The target is a DUF1795 domain-containing protein from Enterobacterales.

Target sequence: MRYQLNEGIIQLPENWNDETLNAFSAPDKSGLNLVITRQGLPFGTDKDEFLENILTQYREQLPGYTEDEYKTITLAAQNACLLAYHWQSDEGRIDQLAVMLYLNDVLLSFTASSASGMSKKQKETLLGVIQSFNPESTD

Starting binder sequence: SARLRREAVELERQIDAKLAEALRSGTPEARENYRNAQRSIRRLIALIDNPPEGFDAAVILGAGRPFLLIIRLIFQEQLRKDQ

Here is the predicted structure of the unmutated complex.
Amino acid sequence: MRYQLNEGIIQLPENWNDETLNAFSAPDKSGLNLVITRQGLPFGTDKDEFLENILTQYREQLPGYTEDEYKTITLAAQNACLLAYHWQSDEGRIDQLAVMLYLNDVLLSFTASSASGMSKKQKETLLGVIQSFNPESTD
Amino acid sequence: SARLRREAVELERQIDAKLAEALRSGTPEARENYRNAQRSIRRLIALIDNPPEGFDAAVILGAGRPFLLIIRLIFQEQLRKDQ
Repeated sequence: MRYQLNEGIIQLPENWNDETLNAFSAPDKSGLNLVITRQGLPFGTDKDEFLENILTQYREQLPGYTEDEYKTITLAAQNACLLAYHWQSDEGRIDQLAVMLYLNDVLLSFTASSASGMSKKQKETLLGVIQSFNPESTD
Repeated sequence: SARLRREAVELERQIDAKLAEALRSGTPEARENYRNAQRSIRRLIALIDNPPEGFDAAVILGAGRPFLLIIRLIFQEQLRKDQ
């Protein structure tokens, strides 16, 4: 399997798992970033209940958590959770826009963040980036 | 982000212990679930220890703290099933 790095291409065995976490930063030094995480779900997990449990954890554990927007959107032709919020970290206020969806038994999370505030226009731009996600491959 | 790292490493230790126990006497499902949590916490620790260029402490906390909570939730749900 050909795998593209920033530095070039490597050949991986076809059956190796990709354990990558993706992290991207805006080049303008604004501190705006996008992180993509994947979390395998326990066998038999009720997906709606698990999502509710995530929200409960954020509300209980993130200091000063304030929910700015919470709704269902369409992403990759399926339902996804959009959650915009901010909270008080040890390093100051963090604004985040998260889009979460299930691909089979994996929770795929797109989390845009800023430590310098996130304007409505920045949120719209990042949502547009996330909405470009297409799980169909032309392999 | 020293506090985030300490919490992540402590969670990793707990996950590792439960995976070892599940390898000896757990179900195949428990083993896979603890291994999934282990992979995720290791990815988080790697992000903290080797941040991408341009990621400062606030960015690491922003990406890392919510992800730690999800990993902890996965781990706690499997612990509850084991009891």

All structures and binding outcomes here are computed predictions, not measurements.

## Design 1: position 43

Mutating Arg43 to Gln in the binder's second helix is predicted to stabilize the complex. The arginine makes a salt bridge with target Glu19 and a hydrogen bond to the Arg38 backbone. Glutamine instead bonds to the Glu19 backbone and rests against target Leu21, so a shorter, neutral side chain may suit this partly hydrophobic spot. This becomes the working design.

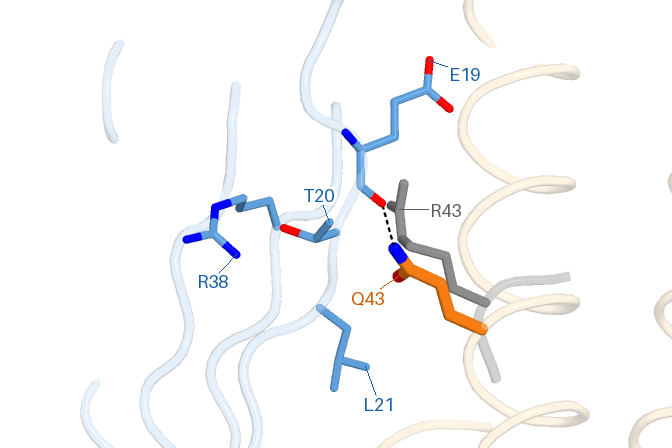
Arg43 to Gln, with the old side chain gray, the new one orange, and target Glu19, Thr20, Leu21 and Arg38 blue. Only one of the repeated predictions is pictured each time, with dashes for its possible hydrogen bonds; some don't hold up in repeat predictions, and the text doesn't count them.

## Design 2: position 47

Leu47 to Phe, one turn further along, leaves predicted affinity about the same. Leucine has no lasting target contact, while the ring reaches target Leu21. Binder Gln43 loses that same residue, so one contact may simply replace another. Leu47 stays.

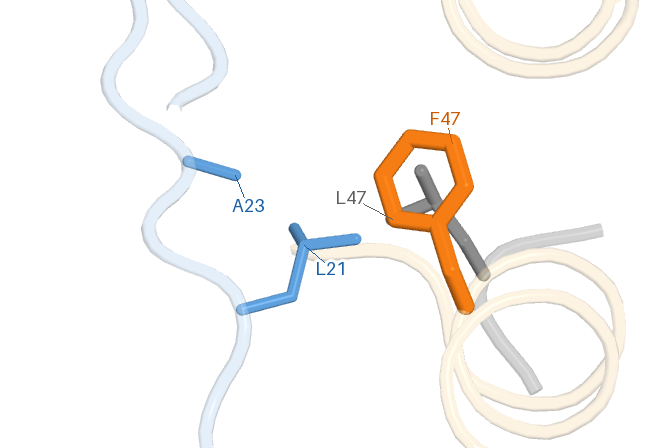
Leu47 to Phe beside target Leu21 and Ala23.

## Design 3: positions 36 and 66

With Asn36 to Leu in helix 2 and Pro66 to Lys in helix 3, computed binding goes down sharply. Leu36 adds packing against target Gly40 and Pro42. Proline sits among target Tyr58, Leu62 and Trp87; lysine keeps Tyr58 and hydrogen-bonds to Tyr85 and Thr111. Burying its charge probably costs more than those bonds repay, though neither mutation is tested alone. Both are dropped.

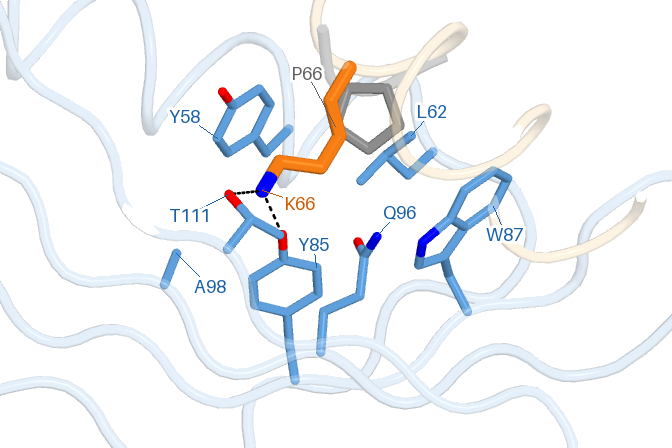
Pro66 to Lys among target Tyr58, Leu62, Tyr85, Trp87 and Thr111.

## Design 4: position 66

Pro66 to Phe ranks level with the working design. The ring keeps target Tyr58 and trades Leu62 and Trp87 for Ala98, Met100 and Ser109. The site appears to have room, which points to charge over size as lysine's likely problem. Proline is retained.

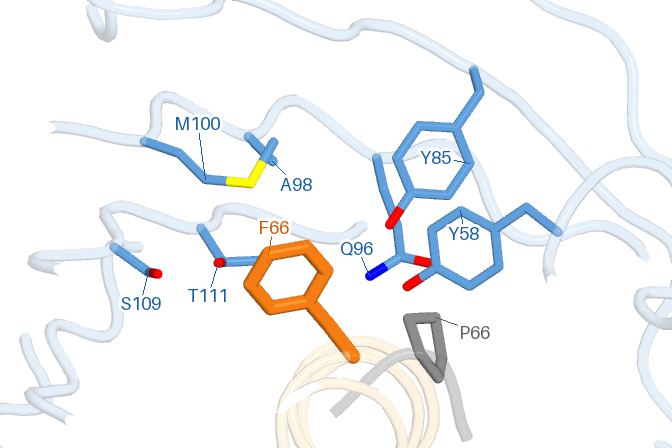
Pro66 to Phe with target Tyr58, Ala98, Met100 and Ser109.

## Design 5: positions 66 and 70

Combining Pro66 to Val with Ile70 to Tyr in helix 3 makes the modelled interaction much weaker. Valine keeps only target Tyr58. Where isoleucine touches target Ile54, tyrosine also reaches Gln39, Met100 and Ser109 and hydrogen-bonds to Tyr58. The large polar ring may crowd the site, but valine could share the blame. Neither is kept.

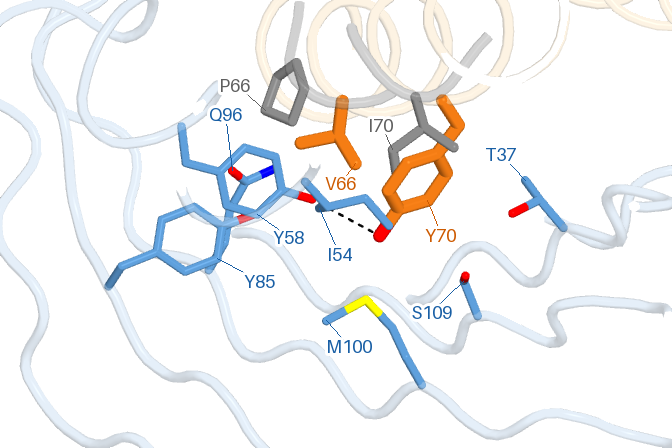
Ile70 to Tyr and Pro66 to Val near target Ile54, Tyr58, Met100 and Ser109.

## Design 6: positions 67 and 74

Phe67 to Met and Ile74 to Leu, both in helix 3, hardly move computed binding. Methionine covers target Leu21 and Thr37 as the ring does, and leucine preserves the contacts with target Gln39, Leu41 and Phe50. These hydrophobic swaps look equivalent, and the working design stands.

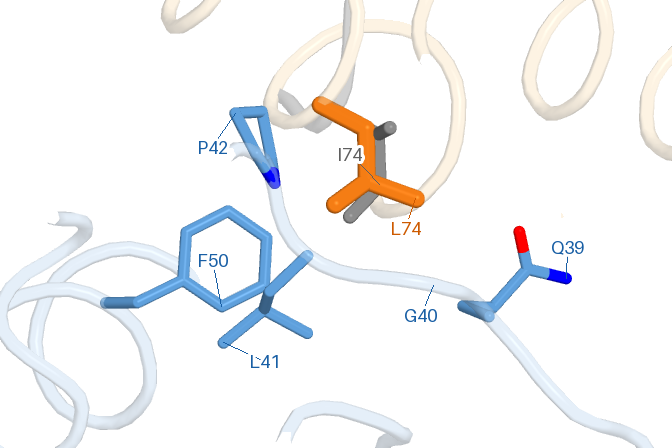
Ile74 to Leu against target Gln39, Leu41 and Phe50.

## Design 7: positions 54 and 70

Gly54 to Ala, in the loop before helix 3, together with Ile70 to Trp is predicted to destabilize the complex greatly. Residue 54 only grazes target Ser25 either way, but binder Phe55 loses target Phe24 and Ser25. Tryptophan spreads beyond target Ile54 to Gln39, Phe50, Met100 and Leu107 and hydrogen-bonds to Tyr58. Crowding at 70 is again plausible, as is a disturbed loop. Both are discarded.

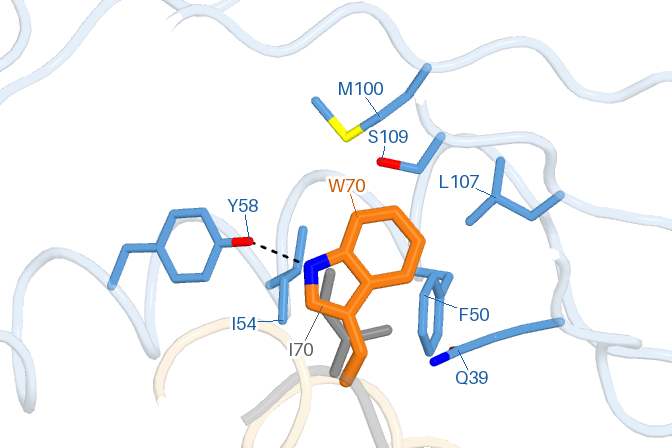
Ile70 to Trp among target Gln39, Phe50, Ile54, Tyr58, Met100 and Leu107.

## Design 8: position 55

After Phe55 to Leu in the same loop, predicted affinity is essentially unchanged. Leucine holds target Ser25 and Asn33 but gives up Ala23, Phe24 and Val35, suggesting that full coverage of these strands is dispensable. The working design keeps phenylalanine.

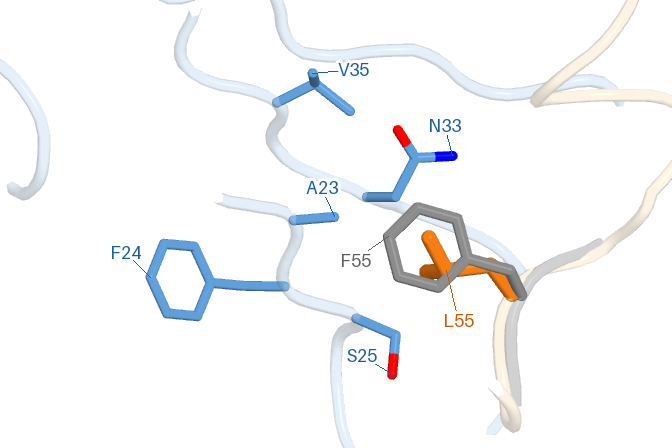
Phe55 to Leu over target Ala23, Phe24, Ser25, Asn33 and Val35.

## Design 9: positions 52 and 73

The design carrying Pro52 to Met in the loop and Leu73 to Ile in helix 3 ranks lower and is set aside. Methionine firms up a marginal contact with target Ala23, while isoleucine meets the same target Phe50, Asn53, Ile54 and Gln57 as leucine. Binder Ile74 loses target Leu41, but the contacts offer no clear explanation.

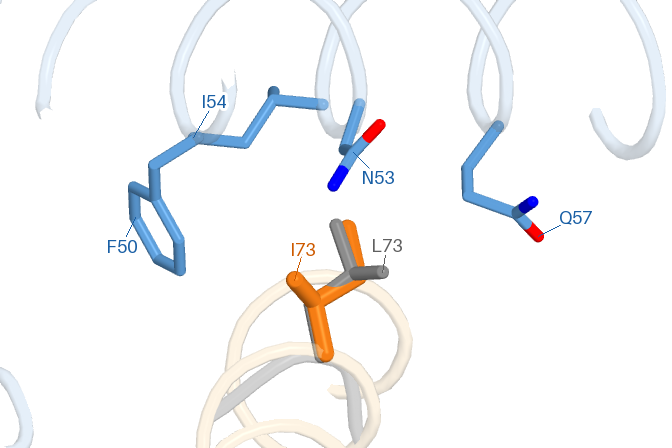
Leu73 to Ile facing target Phe50, Asn53, Ile54 and Gln57.

## Design 10: positions 65 and 70

Arg65 to Ser with Ile70 to Leu leaves the modelled interaction about as strong. On helix 3, serine keeps target Trp87 but loses Leu62, while leucine adds target Gln39, Phe50 and Leu107 to Ile54. Gains and losses may cancel, or both may be minor. Neither mutation is adopted.

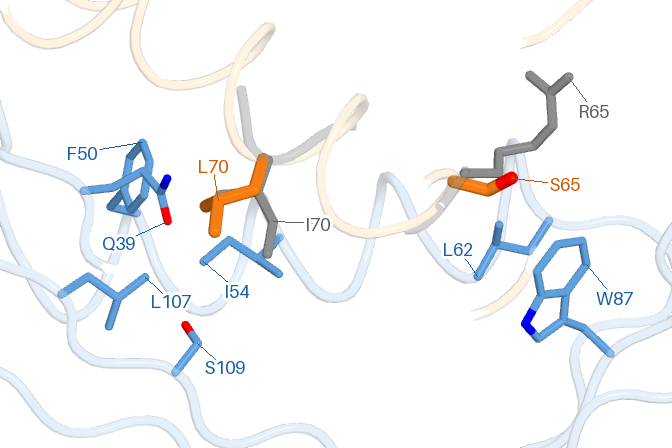
Ile70 to Leu and Arg65 to Ser with target Phe50, Ile54, Leu62 and Trp87.

## Design 11: positions 33 and 61

With binder Asn33 to Ser in helix 2 and Leu61 to Val in helix 3, predicted affinity increases. Serine lies against target Pro42, as asparagine does. Valine settles onto target Glu91, which leucine only brushes, and binder Ala57 and Val59 gain target Glu91 and Asn33, respectively. The start of helix 3 may seat better, though the credit cannot be divided. Both join the working design.

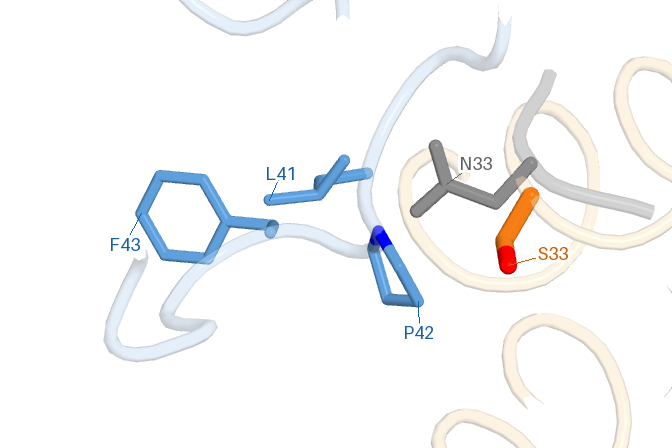
Asn33 to Ser beside target Leu41, Pro42 and Phe43.

## Design 12: position 47

On this new background, Leu47 to Phe again makes no real difference to computed binding. The ring only skims target Leu21 and Ala23, where leucine has no stable contact, and binder Gln43 once more loses Leu21. Leucine remains.

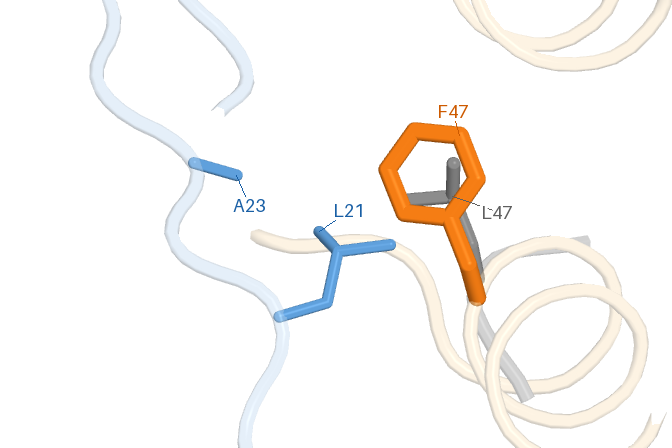
Leu47 to Phe near target Leu21 and Ala23.

## Design 13: positions 63 and 70

Ala63 to Ile plus Ile70 to Ala, both in helix 3, ranks about the same and is not kept. Ile63 meets target Val35 more fully, while Ala70 largely withdraws from target Gln39 and Ile54. Unless the companion mutations account for the pattern, position 70 seems to tolerate shrinking much better than an aromatic ring.

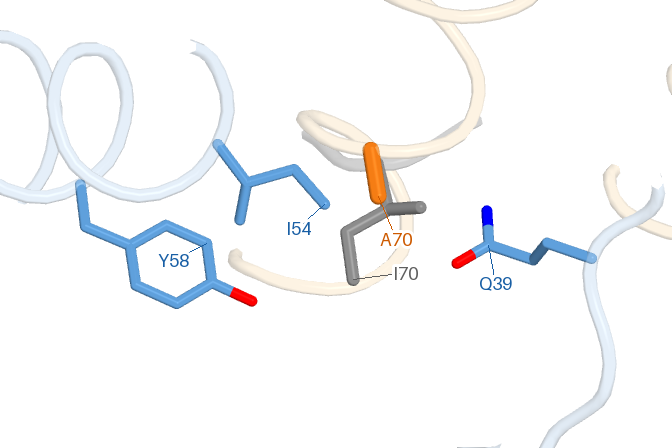
Ile70 to Ala with target Gln39, Ile54 and Tyr58.

## Design 14: positions 29 and 62

Glu29 to Gln in helix 2 and Gly62 to Tyr in helix 3 together decrease predicted affinity. Residue 29 stays against target Phe43. Tyrosine gains target Ser89 and Ile94 but loses glycine's backbone hydrogen bond to Gln96. That is the likelier cause, since glycine allows a close backbone approach. The pair is rejected.

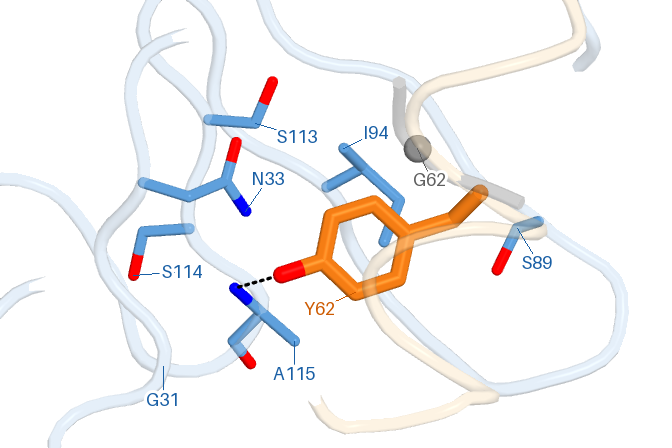
Gly62 to Tyr near target Asn33, Ser89, Ile94 and Ala115.

## Design 15: positions 36 and 81

The modelled interaction holds steady with Asn36 to Ser and Lys81 to Leu. Serine turns a glancing contact with target Gly40 into a hydrogen bond to its backbone. At the end of helix 3, leucine loses lysine's bond to the target Phe43 backbone and most of its contact with Pro42. The effects may offset, and neither mutation carries forward.

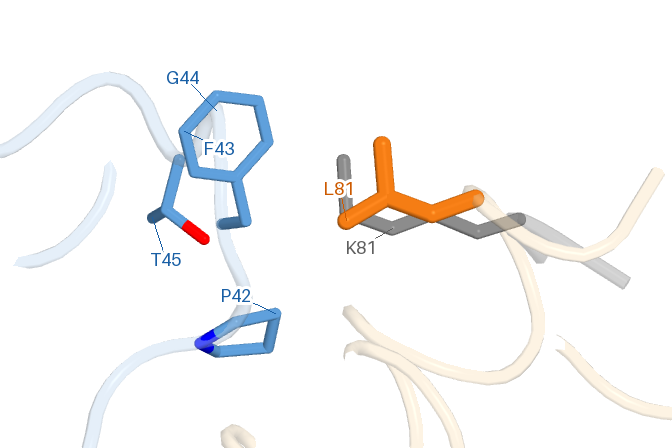
Lys81 to Leu along target Pro42, Phe43, Gly44 and Thr45.

## Design 16: positions 39 and 74

Arg39 to His in helix 2, paired with Ile74 to Met, leaves predicted affinity much as it is. Histidine adds hydrogen bonds to target Glu19, which arginine already touches. Methionine keeps target Gln39 but loses Pro42 and Phe50, perhaps an even exchange. The working design is unchanged.

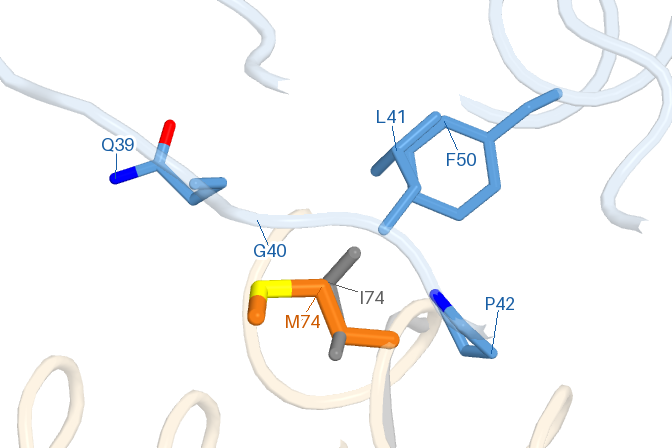
Ile74 to Met near target Gln39, Pro42 and Phe50.

## Design 17: positions 67 and 81

Computed binding stays level when Phe67 to Met accompanies Lys81 to Leu. Methionine again covers target Leu21 and Thr37, and leucine again forfeits the bond to target Phe43. With no Ser36 to compensate, that bond appears to matter little. Neither is retained.

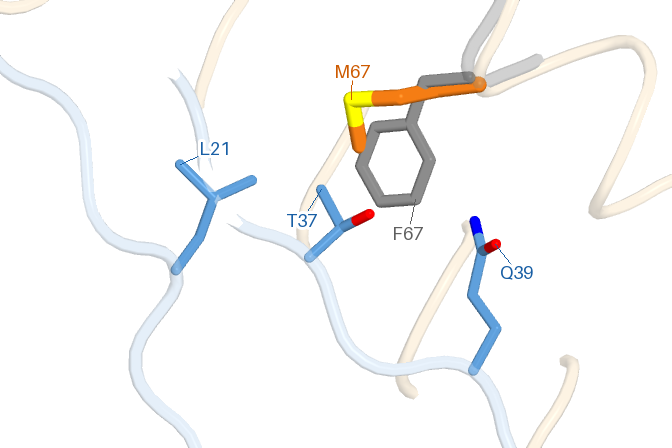
Phe67 to Met over target Leu21, Thr37 and Gln39.

## Design 18: positions 59 and 74

Val59 to Ala and Ile74 to Ala, both in helix 3, are together predicted to stabilize the complex. Ala59 largely releases target Gly31 and Asn33, and Ala74 keeps target Gln39 and Phe50 without Pro42. Meanwhile binder Ser40 gains a hydrogen bond to the target Arg38 backbone, Val61 meets target Trp87, and Ala63 meets target Val35. Smaller side chains may let the helices settle, though neither mutation is isolated. Both are kept.

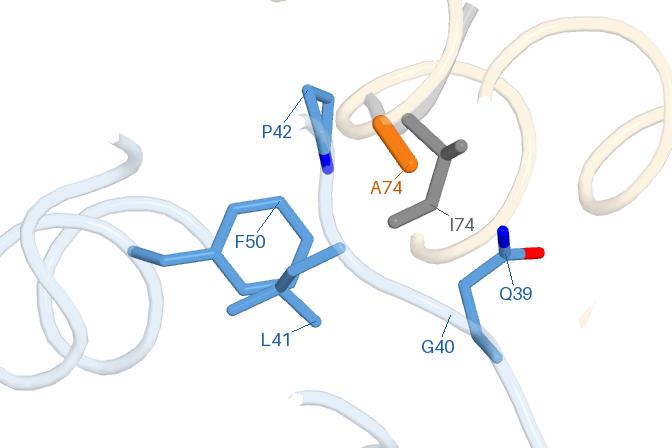
Ile74 to Ala beside target Gln39, Pro42 and Phe50.

## The final design

Design 18 is the best overall, with far higher predicted affinity than the start and a confidently modelled interface. It carries Asn33 to Ser, Arg43 to Gln, Val59 to Ala, Leu61 to Val and Ile74 to Ala.

Final binder sequence: SARLRREAVELERQIDAKLAEALRSGTPEARESYRNAQRSIRQLIALIDNPPEGFDAAAIVGAGRPFLLIIRLAFQEQLRKDQ

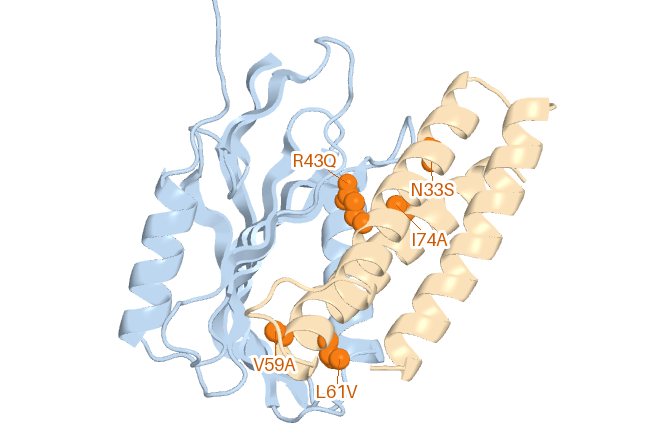
The final complex, with the target pale blue, the binder pale orange and side chains that differ from the start as orange spheres.

## What the target wants

The predictions favor a largely nonpolar helix 3 face, with binder Pro66, Leu69, Ile70 and Leu73 against the target helix bearing Phe50, Ile54 and Tyr58. Position 66 accepts proline or phenylalanine, position 70 aliphatic residues, and glycine at 62 preserves the bond to target Gln96. Over the target's strands, binder positions 55 and 67 tolerate nonaromatic hydrophobic side chains.

Along helix 2, polar residues meet target Glu19 and Gln39, with glutamine favored over arginine at binder position 43. Smaller side chains are also favored in pairs: Ser33 with Val61, and Ala59 with Ala74.

The models argue against lysine at 66, large aromatics at 70, tyrosine at 62, and Met52 with Ile73, although each warning comes from a double mutant. Overall, they favor a close fit of modest side chains over added bulk.